# A nanobody against dihydroneopterin triphosphate 2'-epimerase

An arginine marks this site on dihydroneopterin triphosphate 2'-epimerase from Gammaproteobacteria. It sits in a loop beside a phenylalanine and offers a binder both a charged tip and a long nonpolar stem.

Target sequence: MSQPDAIIRIKNLRLRTFIGIKEEEIANRQDVVVNVAIHYPADKARDSEDINDALNYRTITKRIISHLENGRFSLLEKLTQDVLNIACEHHWVTYAEVEIDKLHALRYADSVSMTMSWRR

Starting nanobody (VHH), 120 residues: QVQLVETGGGLVQAGGSLRLSCAASGNISSIYVTGWFRQAPGKQRELVAAIFDSGFKYYADSVKGRFTISRDNTKGSVYLQMNSLKPEDTAVYYCAAVLSSGNQTGFGYWGRGTQVTVSS

Computed backbone of the complex, before any changes:
């Protein structure tokens, strides 16, 4: 029968990074909001005999934080793709989706966002 | 650490052309963006062009269509081709860089500058 998926969501992870091509954007960090959904087979966690091999949302979150805080990004597409690659690293993952909001990109909007996804 | 050295400045008649070169040495593989700034007497320094590690290019409105930034990927040198020069382009031109890692705001590495003088 079909194997049900579990979903881990990292919700509204608020970080500061360098994003954009204008002088003020090169010079100053901006607020971004990261949302991640990661799908994996529900029985993998129950049946795993090695906890060190388990999908770990804390490890994924730490990698995302480190990548954004230590990096510089010219395009929102590149930033989003990089976070998606981190989200997809674990071999259990069957689907992942990343949305990144650039909060101060437009005067009258809350944000501009980029969404990217990957599936096995 | 990187060191930057500008060459190619000089005196040119209005309507003429010059090509500036920025030679980089040291840890040049870590450069995220190389920019050309200029400063005329009594004016603030301004970014006129930049080239990112991705190959994306930025131009200030005042030089768009007249200046072209490029990079020799084998040498890591960055060039500014300046065409249709005007007396208002007269300035000291500086090459500057931002490295891909670190928390430094703005351009942290600067050359000594090269004088460009455009006579009427």
């Amino acid at each position: 029968m079909s194997q049900p998926d579990a979903i881990i969501r990292i919700k509204n992870l608020r970080l500061r990074t360098f994003i954009g091509i204008k002088e003020e954007e090169i010079a100053n960090r901006q607020d971004v909001v990261v949302n991640v959904a990661i799908h994996y087979p529900a029985d993998k966690a129950r049946d795993s005999e090695d906890i060190n091999d388990a999908l770990n949302y804390r490890t994924i979150t730490k990698r995302i934080i480190s990548h954004l805080e230590n990096g510089r990004f010219s395009l929102l597409e590149k930033l989003t793709q990089d976070v998606l690659n981190i989200a997809c690293e674990h071999h259990w993952v069957t689907y992942a989706e990343v949305e990144i909001d650039k909060l101060h990109a437009l005067r009258y909007a809350d944000s501009v966002s980029m969404t990217m996804s990957w599936r096995r | 650490q990187v060191q930057l050295v500008e060459t190619g400045g000089g005196l040119v008649q209005a309507g003429g052309s010059l090509r500036l070169s920025c030679a980089a040495s040291g840890n040049i593989s870590s450069i995220y963006v190389t920019g050309w700034f200029r400063q005329a007497p009594g004016k603030q320094r301004e970014l006129v062009a930049a080239i990112f590690d991705s190959g994306f290019k930025y131009y200030a409105d005042s030089v768009k269509g007249r200046f072209t930034i490029s990079r020799d990927n084998t040498k890591g040198s960055v060039y500014l081709q300046m065409n249709s020069l005007k007396p208002e382009d007269t300035a000291v031109y500086y090459c500057a860089a931002v490295l891909s890692s670190g928390n430094q705001t703005g351009f942290g590495y600067w050359g000594r500058g090269t004088q460009v003088t455009v006579s009427s």

Numbering runs sequentially along each chain and follows no antibody scheme. All structures and outcomes here were computed, so better and worse reflect predictions rather than measured affinities.

In the starting design, CDR1 and CDR3 met that arginine, target R72. CDR2 lay against target I21, I26 and S74, while framework residues F37 and L47 touched target E23. Each trial modified the best design so far and was compared with it.

## Trial 1: F56A, S100R and N103L

F56 in CDR2 rested on target I21. In CDR3, S100 grazed target N70 and R72, and N103 hydrogen-bonded to target R29. In this binder, F56A, S100R and N103L together reduced predicted binding, so the starting design stayed.

No reliable placement on the target emerged. Lost packing, a lost hydrogen bond or a positive charge near the target's arginines could each have contributed.

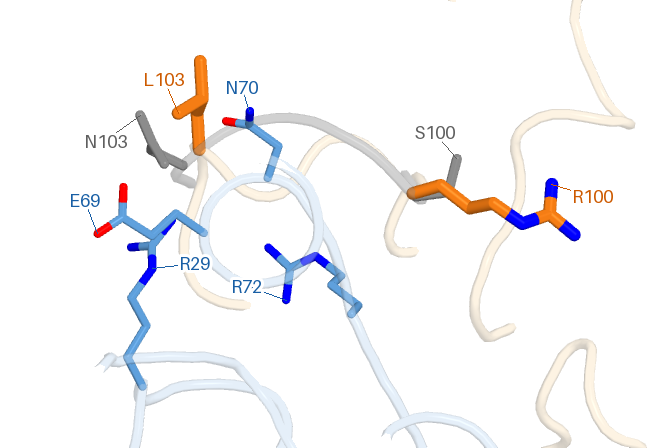
N103L and S100R near target R29, E69, N70 and R72, with old side chains gray, new ones orange and target residues blue. Only one of the repeated predictions is pictured each time, with dashes for its possible hydrogen bonds; the discussion ignores those that don't recur across predictions.

## Trial 2: F56L

This trial changed only F56, the ring against target I21. The prediction was that F56L made the nanobody bind better, and it was carried forward.

L56 packed against target L75 instead. A branched aliphatic side chain may fit that nonpolar neighbor better than a flat ring fitted the isoleucine.

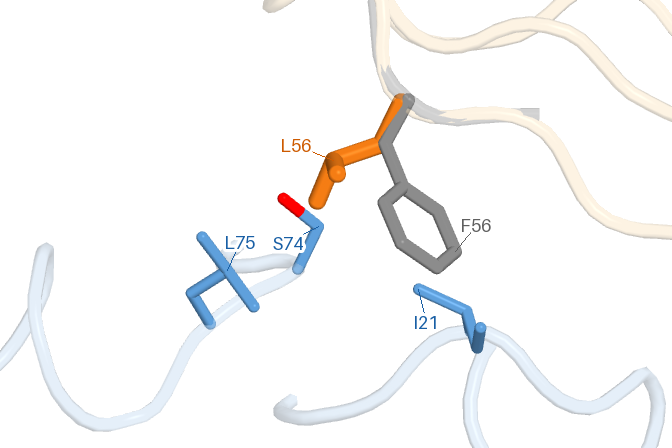
F56L with target I21, S74 and L75.

## Trial 3: Y32L, L56F and Y58H

Y32 in CDR1 lay against target R72 and F73 and hydrogen-bonded to the backbone of target F73 and S74. In CDR2, L56 touched target L75 and Y58 touched target I21. Given Y32L, L56F and Y58H, the expected binding was greatly diminished, and the set was dropped.

The complex could not be modelled with confidence. L56F undid the previous gain, but the other substitutions may also have mattered.

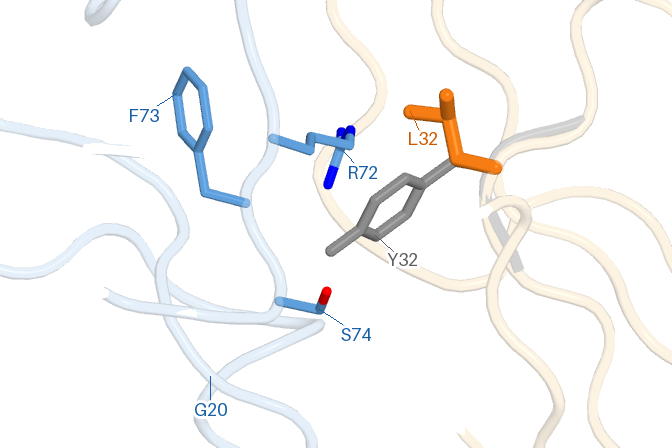
Y32L, laid onto the earlier design's pose, with target G20, R72, F73 and S74.

## Trial 4: T105E and F107W

In CDR3, T105 only brushed target A27, and F107 packed against target I26. Predicted binding under T105E and F107W was improved, and both were kept.

E105 reached target F18 and N28 and hydrogen-bonded to the backbone of target R29, while W107 stayed on target I26. The backbone of N103 gained a hydrogen bond to target R29, though Y32 lost its bond to target F73. Glutamate's longer reach may have helped, but neither substitution was tested alone.

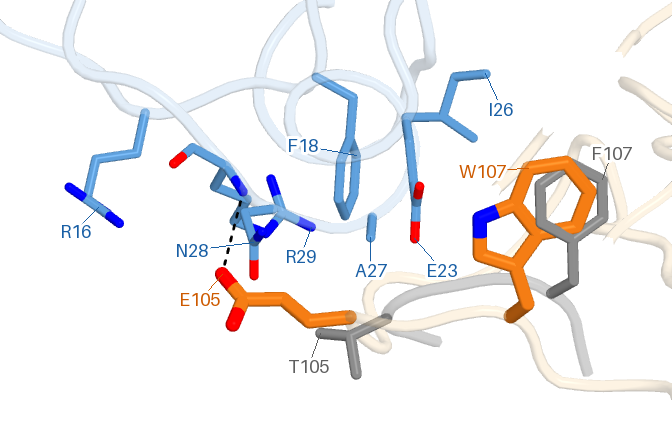
T105E and F107W with target R16, F18, E23, I26, A27, N28 and R29.

## Trial 5: Q104S

Q104 in CDR3 hydrogen-bonded to target R72 through its own backbone. The Q104S substitution was roughly neutral for predicted affinity, and Q104 was retained.

Serine made the same bond, which probably explains the tolerance: a main-chain contact can survive a change of side chain.

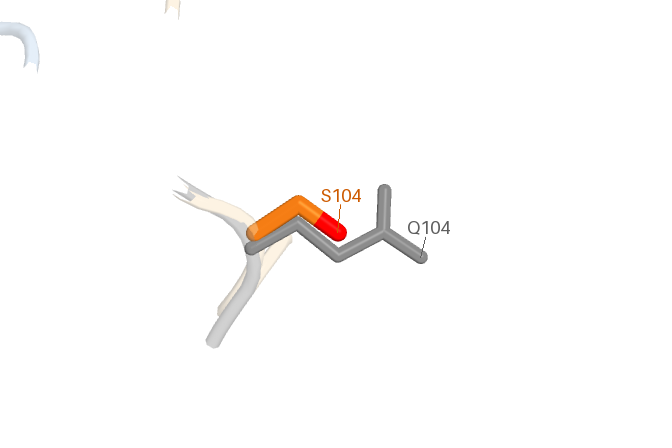
Q104S, with no target residue close enough to be drawn.

## Trial 6: Y32G

Y32 packed against target R72 and hydrogen-bonded to both the backbone and side chain of target S74. In this binder, Y32G sharply reduced predicted binding and was rejected.

Glycine made no stable contact. Q104 also lost its bond to target R72, and E105 shifted from target N28 to R29. The ring had probably supported the arginine and helped hold it in place for CDR3.

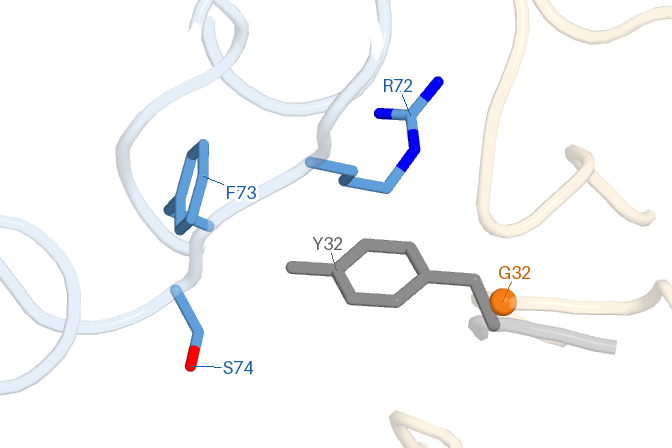
Y32G with target R72, F73 and S74.

## Trial 7: V98D

V98 in CDR3 sat against target R72. The prediction was that V98D made the nanobody bind far worse, so valine stayed.

No convincing arrangement of the complex was found. Aspartate near arginine can look attractive, but this position probably needed nonpolar packing, and burying a charge costs it its surrounding water.

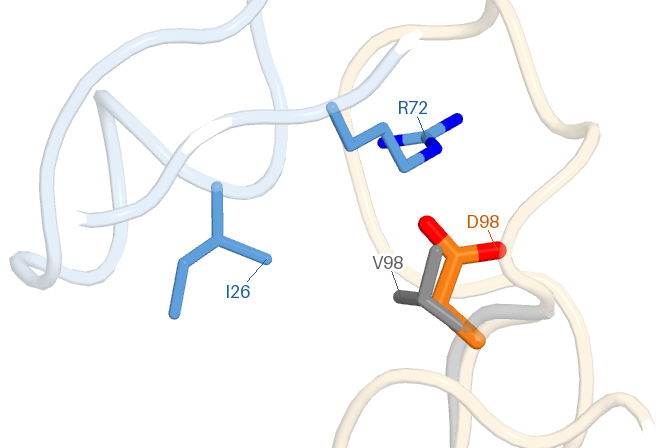
V98D, laid onto the earlier design's pose, with target I26 and R72.

## Trial 8: V33P

V33 in CDR1 touched target I26. Given V33P, the expected binding was much diminished, and the substitution was discarded.

The binder's placement became uncertain. Proline restricts the backbone and lacks an amide hydrogen, so it may have distorted CDR1 next to Y32.

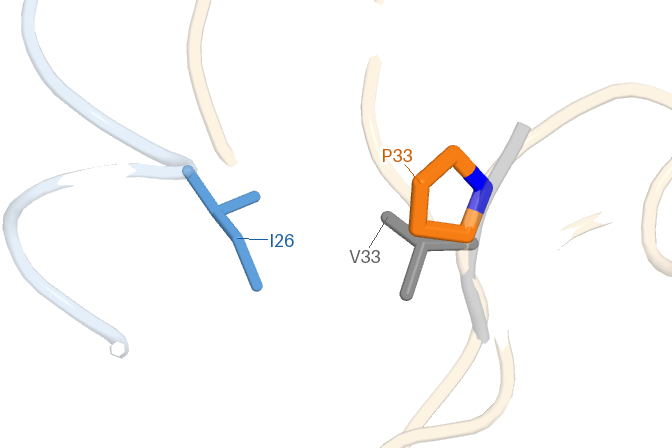
V33P, laid onto the earlier design's pose, with target I26.

## Trial 9: V98L, N103D and W107F

In CDR3, V98 touched target R72, N103 hydrogen-bonded to target R29 through backbone and side chain, and W107 touched target I26. Predicted binding under V98L, N103D and W107F was severely impaired, and none was kept.

L98 and F107 retained the same partners, and D103 formed a salt bridge with target R29. However, V33 lost target I26, and E105 lost target N28 and its bond to the target R29 backbone. A new salt bridge apparently could not offset a poorer fit elsewhere, though no single substitution could be blamed.

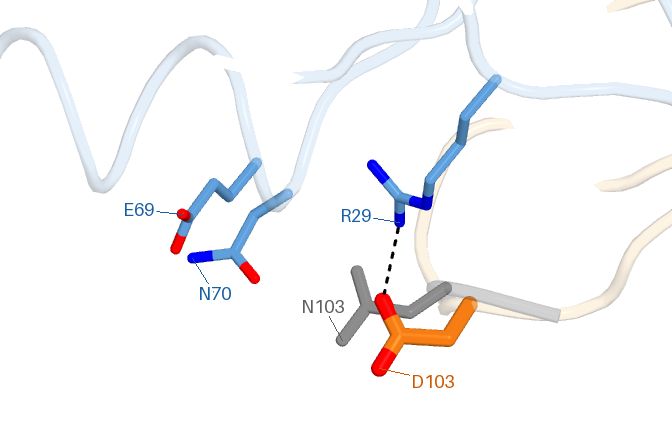
N103D with target R29, E69 and N70.

## Trial 10: G102V

G102 in CDR3 made only glancing contact with target R72. The G102V substitution enhanced predicted affinity, giving a new best design so far.

V102 packed against target F18, N70 and G71, and its backbone hydrogen-bonded to target R29. V98 gained target I26, and the backbone of S101 bonded to target R72. Meanwhile, N103 and E105 lost hydrogen bonds to target R29, and E105 left target N28. Valine likely filled unused space and may have stiffened the loop.

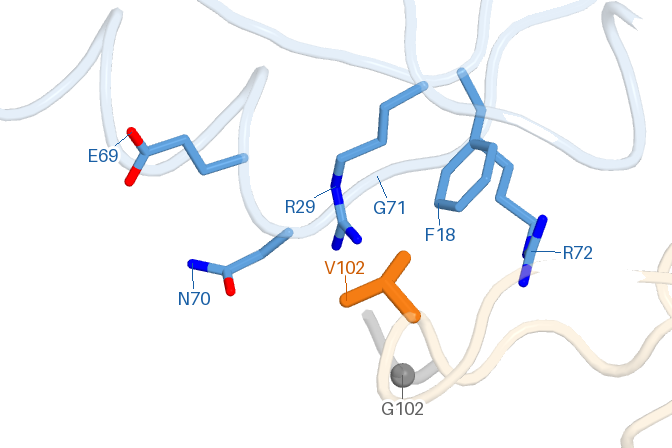
G102V with target F18, R29, E69, N70, G71 and R72.

## Trial 11: Y32F, Y58N and N103D

Y32 packed against target R72 and hydrogen-bonded to the target S74 backbone. Y58 touched target I21, while N103 no longer had a stable partner. In this binder, Y32F, Y58N and N103D together boosted predicted binding, and all were carried forward.

F32 packed against target R72 and F73, suggesting that the ring mattered more than the hydroxyl. N58 still touched target I21 and added a hydrogen bond to its backbone. D103 made no lasting contact, but E105 gained a salt bridge with target R29, and W107 a hydrogen bond to the target E23 backbone. The credit could not be divided among the substitutions.

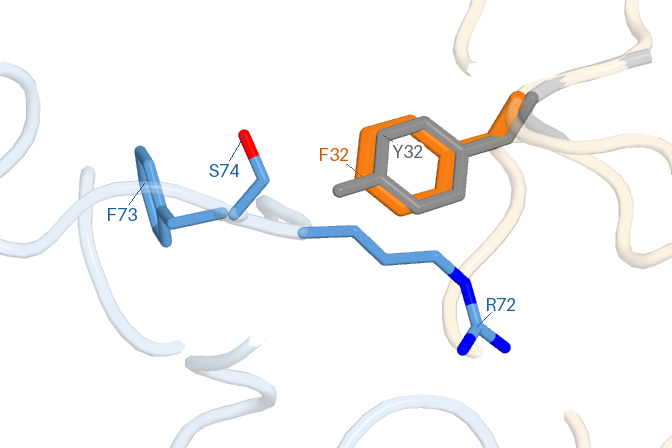
Y32F with target R72, F73 and S74.

## Trial 12: L56M and S100G

L56 rested on target L75, and S100 grazed target R72. The prediction was that L56M and S100G made the nanobody bind worse, so both were dropped.

M56 reached target I21 as well as L75, and G100 still grazed target R72. However, the E105 salt bridge and W107 hydrogen bond disappeared. Added flexibility from either substitution may have loosened the interface.

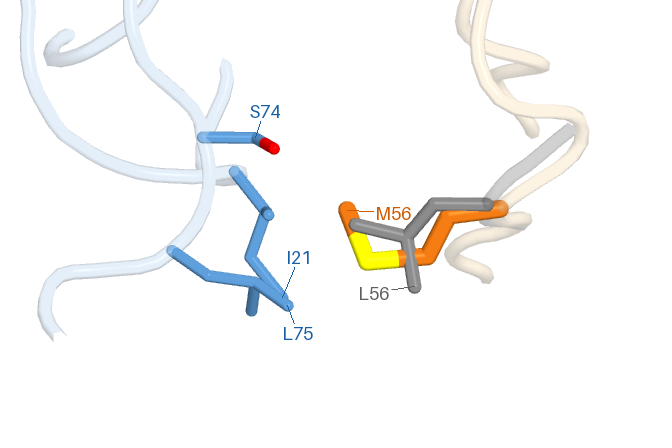
L56M with target I21, S74 and L75.

## Trial 13: F52Y

F52 in CDR2 nestled among target I21, I26 and S74. Given F52Y, the expected binding was greatly diminished, and phenylalanine stayed.

Tyrosine touched the same residues, so the contacts did not explain the loss. Its hydroxyl may have been crowded or buried without a partner.

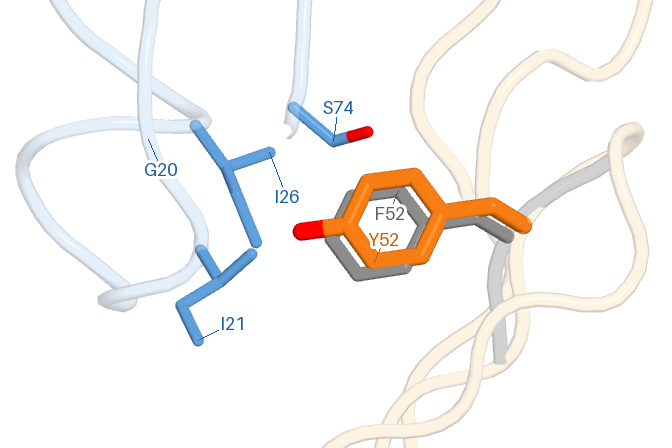
F52Y with target G20, I21, I26 and S74.

## Trial 14: V98I, S100N and G106I

In CDR3, V98 touched target I26 and R72, S100 grazed target R72, and G106 made a backbone-to-backbone hydrogen bond with target A27. Predicted binding under V98I, S100N and G106I was impaired, and the set was rejected.

I98 kept only target R72, N100 skimmed target N70, G71 and R72, and I106 packed against target A27 without the hydrogen bond. F32 and S54 gained contacts around target S74 and L75, but V33, F37 and N58 lost their packing on target I26, E23 and I21, respectively. The added bulk may have tilted the binder.

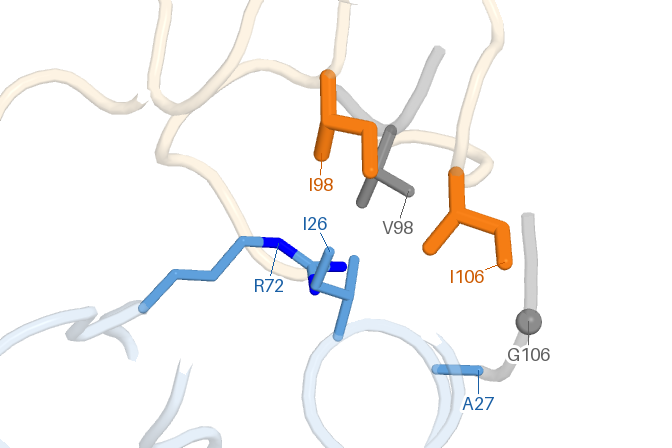
V98I and G106I with target I26, A27 and R72.

## Trial 15: S101T

S101 in CDR3 used its backbone to hydrogen-bond to target R72. The S101T substitution was about neutral for predicted affinity and was not adopted.

Threonine kept that bond, again suggesting that the main chain did the work. The E105 salt bridge with target R29 vanished at no evident cost.

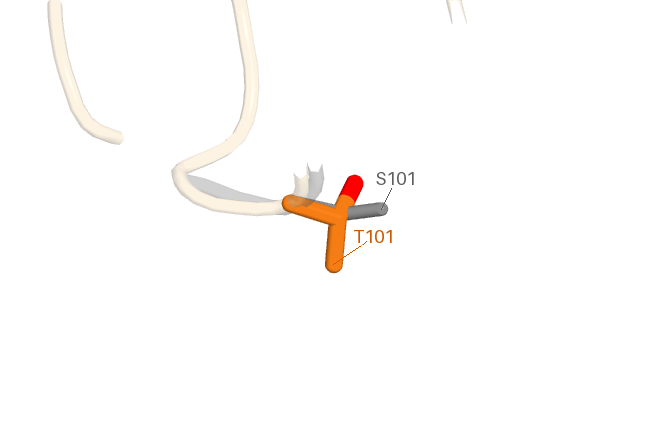
S101T, with no target residue close enough to be drawn.

## Trial 16: S100D

S100 lay at the fringe of target R72. In this binder, S100D did not appreciably alter predicted binding, and serine was retained.

Aspartate also only grazed the arginine, probably too loosely for its charge to help.

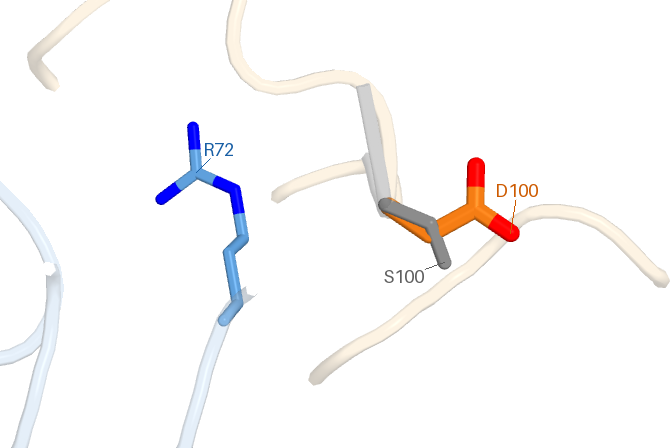
S100D with target R72.

## What the predictions favor

The best design overall came from trial 11 and carried Y32F, F56L, Y58N, G102V, N103D, T105E and F107W. Its interface was modelled with confidence, and it was predicted to bind far better than the starting nanobody.

Final sequence: QVQLVETGGGLVQAGGSLRLSCAASGNISSIFVTGWFRQAPGKQRELVAAIFDSGLKNYADSVKGRFTISRDNTKGSVYLQMNSLKPEDTAVYYCAAVLSSVDQEGWGYWGRGTQVTVSS

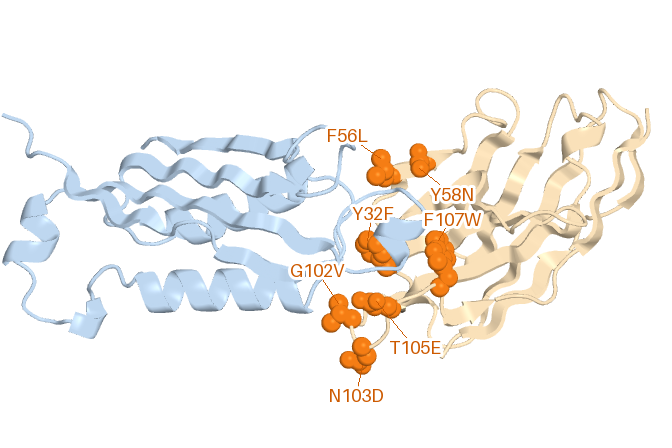
The whole final complex, with the target pale blue, the binder pale orange and side chains that differ from the start as orange spheres.

The predictions favored surrounding target R72 with an aromatic ring at binder position 32, valine at 98, and backbone hydrogen bonds from L99, S101 and Q104. Side chains at binder positions 100, 101 and 104 had some freedom.

Elsewhere they favored well-fitted nonpolar groups: V33 and F52 on target I26, L56 on target L75, V102 on target F18, and framework F37 and L47 against target E23. N58, E105 and W107 added polar contacts to target I21, R29 and E23, respectively, although each arrived alongside other substitutions. G106 bonded to the target A27 backbone.

The clearest things to avoid in the binder were glycine at 32, proline at 33, tyrosine at 52 and aspartate at 98. Larger side chains at 98 and 106 were also suspect, though tested only in combinations. Overall, the predictions favored close fit and backbone hydrogen bonds over simply placing acids near the target's arginines.